The target was a HemN C-terminal domain-containing protein from an unclassified member of Candidatus Omnitrophota, and the sequence used may represent just one domain.

Target sequence: MNPELRSRLASAANDAQTREVITFFFRDHPQGASFDGLKEMLFLHDAFEETQMTELVDQGILIFDGKRYKLAPTARQILDRDATILMDEFLRE

Starting antibody Fv: VH: EVKLVESGGGLVKPGGSLKLSCTASGISSSAQYGSWVRQIPEKRLEWVASISSKGSTDYPDSVKGRFTISRDNVRNILYLQMSSLRSEDTALYYCARVNLLQYWGQGTLVTVSS VL: DIVMTQAAFSNPVTLGTSASISCRSTKSLLNEYGVSELYWYLQKPGQSPQLLIYQGSYQFSGVPDRFSSSGSGTDFTLRISRVEAEDVGVYYCAQNLELPLTFGGGTKLEIK

Co-folded model of the target and the binder:
Amino acid sequence: MNPELRSRLASAANDAQTREVITFFFRDHPQGASFDGLKEMLFLHDAFEETQMTELVDQGILIFDGKRYKLAPTARQILDRDATILMDEFLRE
Amino acid sequence: EVKLVESGGGLVKPGGSLKLSCTASGISSSAQYGSWVRQIPEKRLEWVASISSKGSTDYPDSVKGRFTISRDNVRNILYLQMSSLRSEDTALYYCARVNLLQYWGQGTLVTVSS
Amino acid sequence: DIVMTQAAFSNPVTLGTSASISCRSTKSLLNEYGVSELYWYLQKPGQSPQLLIYQGSYQFSGVPDRFSSSGSGTDFTLRISRVEAEDVGVYYCAQNLELPLTFGGGTKLEIK
């Protein structure tokens, strides 16, 4: 059972910028993007640091290939089964 | 472009110690997962150490207590400290980086012989 | 430990035809979300291993479409369509479901 990954994914999606990043890789750009490309395409807050991306990799939400980030297959399967994780956190309470 | 270069291999006697280094370029500090994998001549690949971005380390029973993985994140260097070396530790030691082990160096040879 | 088993040699193949390389694990590699924690690596002569396939059937960036992996729980097949001379080398399967990470013994692809 991987309730921890589903729970970590839901917790990560509570942050608006992190939710936008996960949604980007899930829906808009499944082939991935570099951190710089991501920041350019999403206009993320200047305080959003690449260390936040490495945390998502550590949690098993993203995969990093040395140049680009993309959604991990298991995280994609979770979102394929329940994309409400990426909806307004008010709906999940 | 990602480039990994191992160094520090050589000939040592049984019971000796050796410290391997792996320098990395083309990987941002965000790609902090690191592993050492050895290849016994002509044969198997064997995982011998991993370190996570948070610093957690893991080892197989064959080397646990004798090998220590560490890193210098500022210089982007991965280390393997080997002690109590045995003849069965003779191998080509690869540094491999990122969580899928997608980048490998060319290896550094460690020979343990009397 | 999960043991990964491969034959040491493939059946020799003619250039331009298909090759298949088998891998068997002693335990199912499926995680709870239906993703196999199976990996394939190629070690070309004189080179270090390179990743081909991750987490069951996903091709790594830059890997040609002619490489594919299929299989269930414990039995896996790497298929190489239209084999080229540059495909020569040793193919390793590996599992990352649980520690220790383990590799198969490798299968050498031979061309007639």

The site centred on target strand residues I63 and F64 and the adjoining loop at D65 and G66. VH reached a helix bearing target T54, V57 and D58, while VL met helical residues N2, P73, T74, Q77, I78 and R81. Numbering runs sequentially along each chain, without an antibody scheme.

All structures and effects on binding described here were computed, not measured. Each candidate was compared with the parent sequence, meaning the best design up to that point.

## Candidate 1: VH N99I and VL E32K

VH N99I replaced a CDR-H3 asparagine that grazed target V57 and L62 to F64. VL E32K replaced a CDR-L1 glutamate that lay against target M1 and N2 and hydrogen-bonded to their backbone. The pair was expected to hurt binding and was dropped. No reliable binding geometry emerged, so the lost amide, the reversed charge or both could have been responsible.

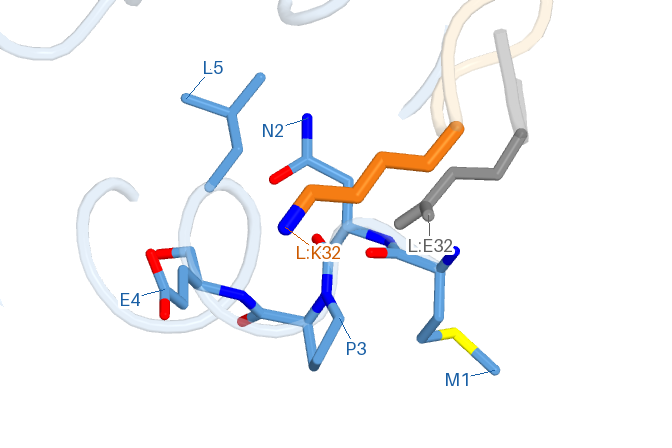
VL E32K is overlaid on the parent pose near target M1 to L5, with the old side chain gray, the new one orange and target residues blue. Here and below, any dashes link polar atoms that lie close in one sampled model; the text counts only contacts that most of the models share.

## Candidate 2: VH N99D

VH N99D put an acid in place of the amide that skimmed target V57 and L62 to F64. This substitution was expected to hurt and was not kept. The complex could not be modelled with confidence. Because aspartate and asparagine are nearly the same size, the added charge or the lost hydrogen-bond donor was a likelier cause than crowding.

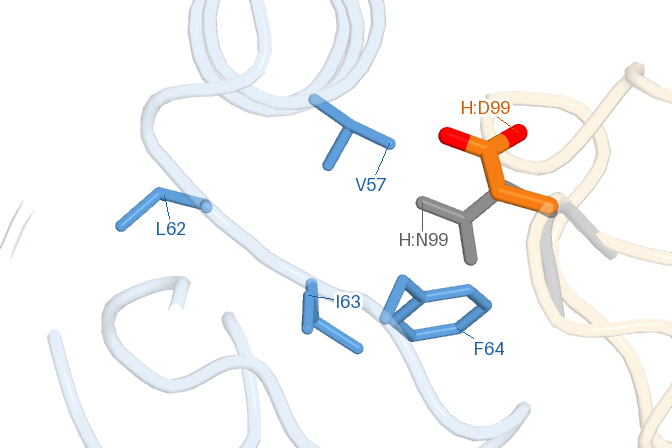
VH N99D is overlaid on the parent pose beside target V57, L62, I63 and F64.

## Candidate 3: VL Q55R

In CDR-L2, VL Q55R changed a glutamine resting against target P73. Arginine was expected to hurt, so glutamine stayed. The placement of the Fv became uncertain, perhaps because a longer, charged side chain fitted poorly beside the nonpolar proline ring.

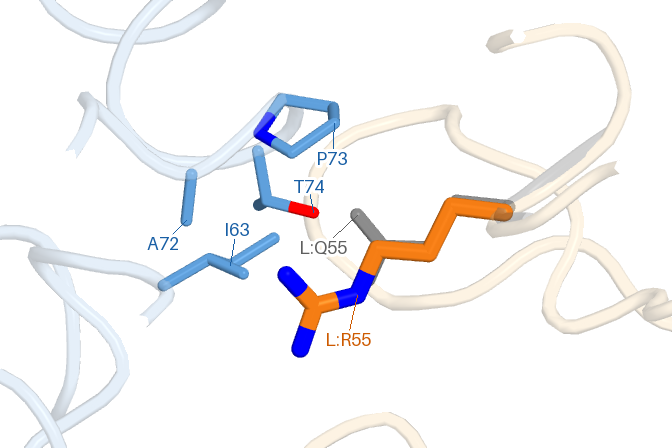
VL Q55R is superimposed on the parent pose near target I63, A72, P73 and T74.

## Candidate 4: VH S30A and N99D

VH S30A removed a CDR-H1 hydroxyl at the fringe of target E50 and T54, while VH N99D again altered the light contact with the target strand. Expected to hurt, the combination was discarded. It gave no dependable pose. Aspartate had been unfavorable alone, so little could be inferred about alanine.

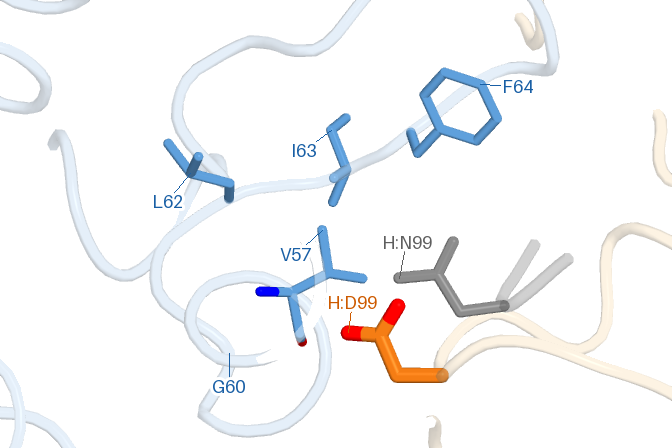
VH N99D is shown with target V57, G60, L62, I63 and F64.

## Candidate 5: VH V98W and Y103F

VH V98W enlarged a CDR-H3 valine touching target F64. VH Y103F removed the hydroxyl from a tyrosine that lay against target D65 and G66 and hydrogen-bonded to the D65 backbone. Together they were expected to help, and both entered the parent sequence.

Tryptophan spanned target T54, V57 and F64. Phenylalanine gave up the hydrogen bond but added F64 to its contacts. Fuller burial of this largely nonpolar patch probably mattered, although this comparison could not divide the credit.

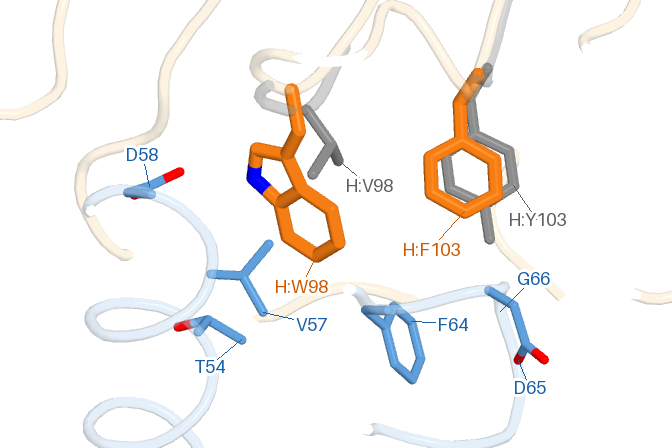
VH V98W and Y103F are shown near target T54, V57, D58 and F64 to G66, with the old binder overlaid on the new pose.

## Candidate 6: VH Y33L and S52N

VH Y33L changed a CDR-H1 residue whose backbone now hydrogen-bonded to target D58, and VH S52N changed a CDR-H2 residue with no stable target contact. The pair was expected to help and was carried forward. Leucine packed against D58, while the new asparagine found no lasting partner. VH N99 also gained a hydrogen bond to the backbone of target L62, suggesting that some benefit came from the loops settling differently.

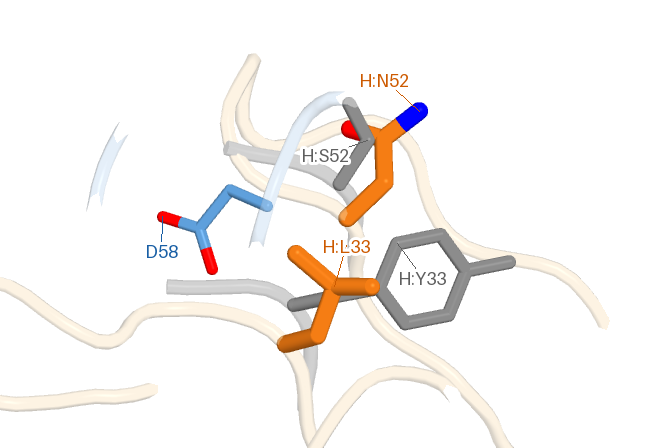
VH Y33L and S52N are shown with target D58.

## Candidate 7: VH N99L

VH N99L replaced an asparagine that by now hydrogen-bonded to the backbone of target V57 and L62. Leucine was expected to hurt and was rejected. It only brushed target G60, while VH S30 lost contacts with T51 and T54, and VH W98 lost its packing on T54. With the aspartate result, this suggested that the exposed target backbone preferred a neutral hydrogen-bond donor.

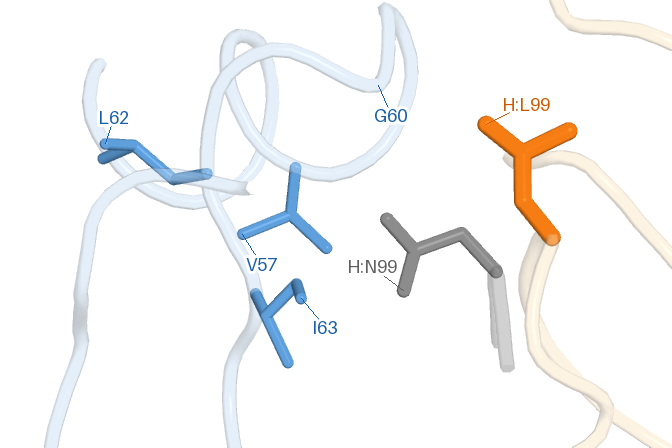
VH N99L appears beside target V57, G60, L62 and I63.

## Candidate 8: VH S28T, VH T57I and VL L99K

VH S28T altered a serine in marginal contact with target T54, while VH T57I and VL L99K altered residues with no persistent target contact. The set was expected to help, and all three were retained.

None of the new side chains steadily engaged the target. However, VH I27 now packed against target E50, T54 and F64, although VH N99 lost both hydrogen bonds and VH S30 lost its packing on T51. A shift of CDR-H1 that buried the isoleucine may have outweighed those losses.

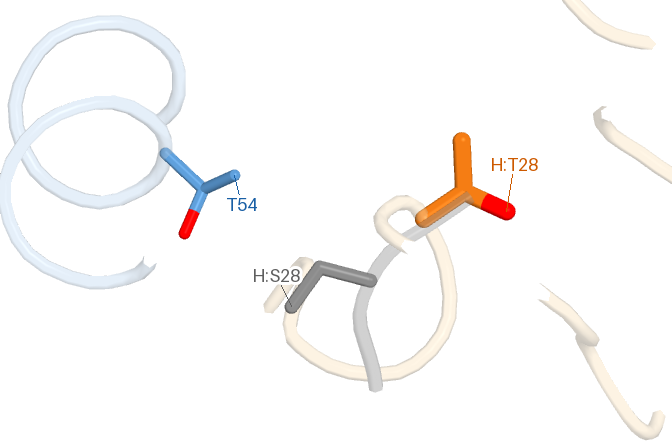
VH S28T is shown with target T54.

## Candidate 9: VL Y33H

VL Y33H shrank a CDR-L1 ring that touched target N2, T74, I78 and R81. This was expected to hurt substantially, and tyrosine was kept. Histidine preserved the hydrogen bond from its own backbone to R81 but packed only against T74 and I78. Across the interface, VH I27 lost its contacts as VH Q32 and S53 gained others. The smaller, more polar ring probably covered this surface less well.

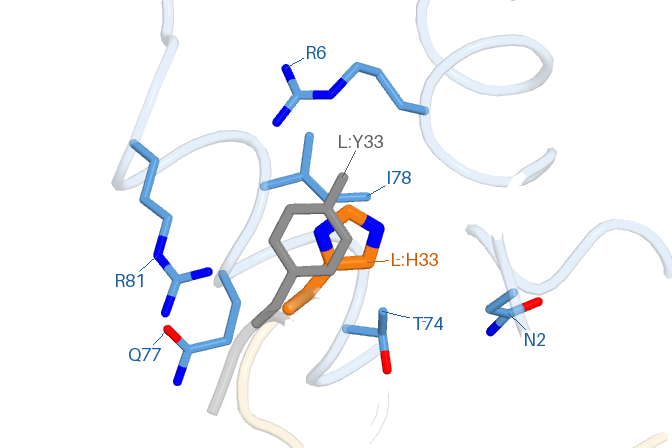
VL Y33H appears among target N2, R6, T74, Q77, I78 and R81.

## Candidate 10: VH F103Y

VH F103Y restored the hydroxyl to the ring lying against target F64, D65 and G66. The reversion was expected to hurt greatly and was set aside. No convincing pose was found. This isolated a preference for phenylalanine in the current parent sequence, possibly because the repacked interface could no longer accommodate a polar hydroxyl.

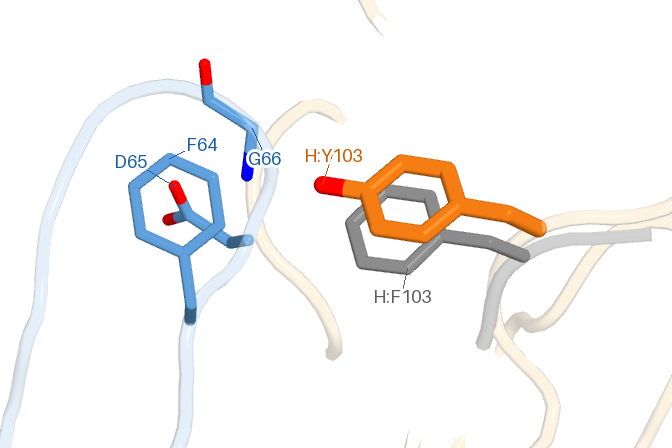
VH F103Y is shown beside target F64, D65 and G66.

## Candidate 11: VL N31P

VL N31P replaced an asparagine that touched target N2 and hydrogen-bonded to T74. Proline was expected to hurt considerably, leaving the parent sequence unchanged. The N2 contact survived but the hydrogen bond did not, and VH I27 disengaged while VH S29 and S53 gained contacts. Losing the amide, constraining CDR-L1 or both may have shifted the Fv.

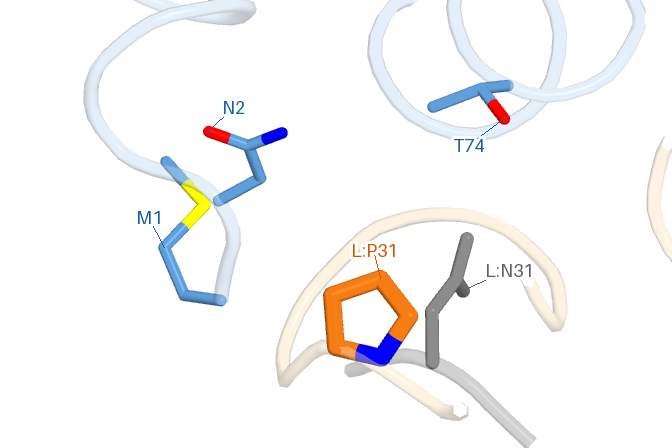
VL N31P is shown with target M1, N2 and T74.

## Candidate 12: VL S57P

VL S57P changed a CDR-L2 serine with no regular target partner. Here proline was expected to help, and it was adopted. It made no stable contact either, but VL V35 gained packing against target T74. Proline may have steadied the loop, though the contacts alone did not establish a cause.

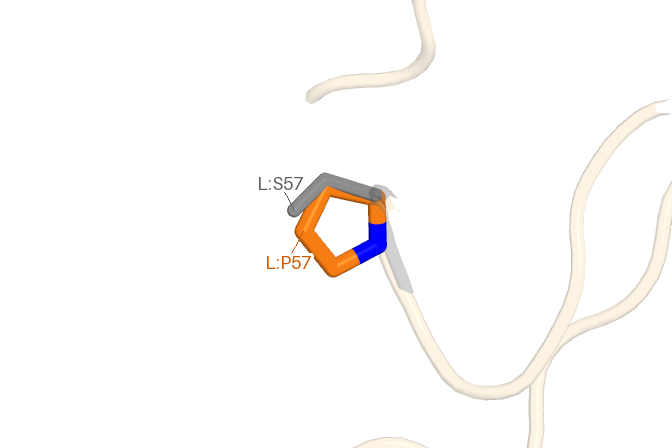
VL S57P is shown with no target residue close enough to draw.

## Candidate 13: VH S30H

VH S30H replaced a serine that hydrogen-bonded to target T54. The substitution was expected to help and joined the parent sequence. Histidine exchanged that bond for packing against target T51, about one helical turn away. Its ring plausibly covered enough surface to repay the lost bond.

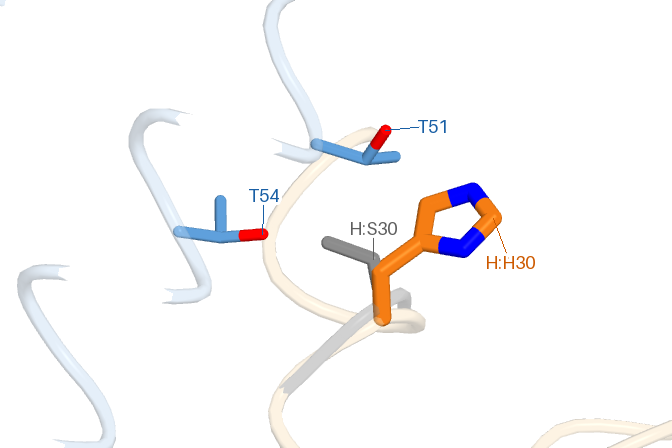
VH S30H appears beside target T51 and T54.

## Candidate 14: VH Q102D and VL Y33I

VH Q102D shortened a glutamine hydrogen-bonded to the backbone of target F64, and VL Y33I removed the ring resting on target T74, I78 and R81. The pair was expected to hurt severely and was abandoned. Its binding geometry was unresolved. Aspartate lacks glutamine's reach and donor group, and isoleucine lacks tyrosine's broad face, so either could have contributed.

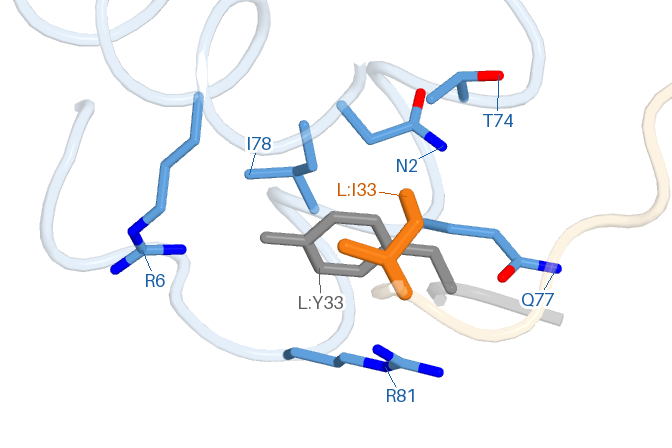
VL Y33I is shown among target N2, R6, T74, Q77, I78 and R81.

## Candidate 15: VL V35A

VL V35A trimmed a valine nestled against target P73, T74 and Q77. Alanine was expected to hurt markedly and was not retained. Only a faint contact with Q77 remained. VH contacts also rearranged, with losses at I27 and Q32 and gains at S53 and W98. Valine's two methyl groups probably filled space that helped seat the Fv.

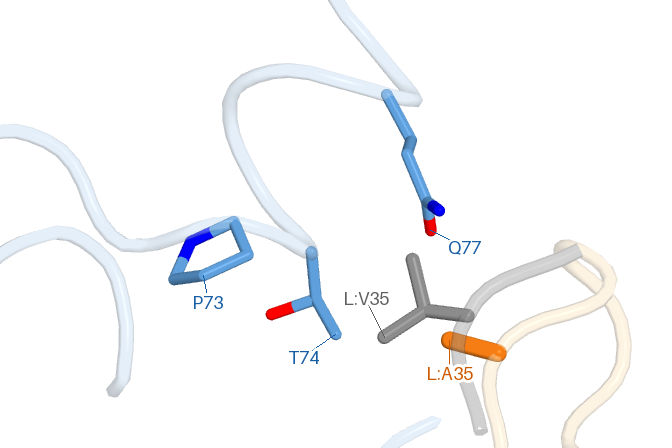
VL V35A appears with target P73, T74 and Q77.

## Candidate 16: VH L33Y, VL Y33H and VL Y54R

VH L33Y reverted a residue whose backbone bonded to target D58. VL Y33H altered the ring on target T74, I78 and R81, and VL Y54R replaced a framework tyrosine touching I63 and P73. The trio was expected to hurt greatly and was discarded. No trustworthy pose resulted. VL Y33H had been strongly unfavorable alone, so the other two could not be judged.

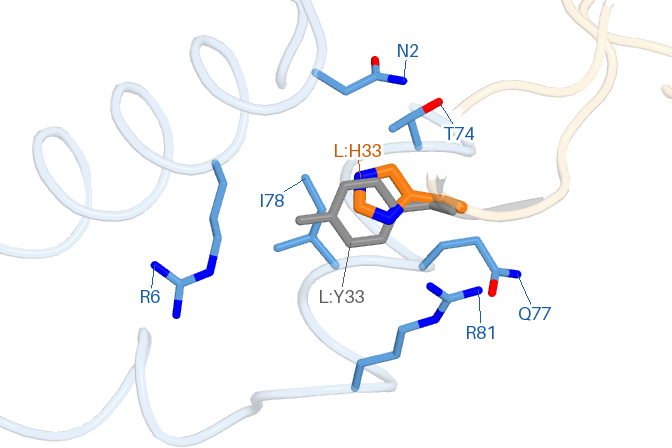
VL Y33H is overlaid on the parent pose near target N2, R6, T74, Q77, I78 and R81.

## The final design and the target's preferences

Candidate 13 was the best overall and was predicted to bind far better than the starting Fv. It carried VH S28T, S30H, Y33L, S52N, T57I, V98W and Y103F, together with VL S57P and L99K, and its interface was modelled with confidence.

Final sequence: VH: EVKLVESGGGLVKPGGSLKLSCTASGITSHAQLGSWVRQIPEKRLEWVASINSKGSIDYPDSVKGRFTISRDNVRNILYLQMSSLRSEDTALYYCARWNLLQFWGQGTLVTVSS VL: DIVMTQAAFSNPVTLGTSASISCRSTKSLLNEYGVSELYWYLQKPGQSPQLLIYQGPYQFSGVPDRFSSSGSGTDFTLRISRVEAEDVGVYYCAQNLEKPLTFGGGTKLEIK

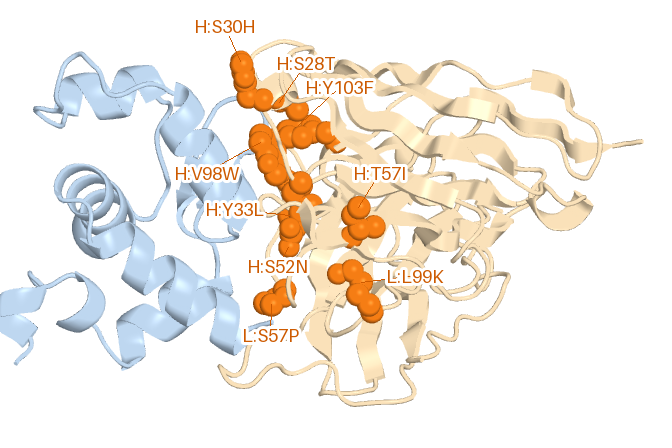
The final complex is shown with the target pale blue, the binder pale orange and side chains that differ from the start as orange spheres.

The predictions favored nonpolar packing around target F64, supplied by VH I27, W98 and F103, with VH L100 on neighbouring I63. Polar contacts bordered this patch: VH Q102 bonded to the F64 backbone, while VH W98 and the backbones of VH Q32 and L33 bonded to target D58. Histidine at VH 30 suited target T51.

In VL, the predictions favored tyrosine at 33 across target T74, I78 and R81, valine at 35 against P73, T74 and Q77, and a hydrogen-bonding asparagine at 31. Proline at VL 57 appeared to help indirectly. They argued against shrinking VL 33 or 35, placing proline at VL 31 or arginine at VL 55, restoring the hydroxyl at VH 103, and exchanging the neutral amide at VH 99 for an acidic or aliphatic side chain.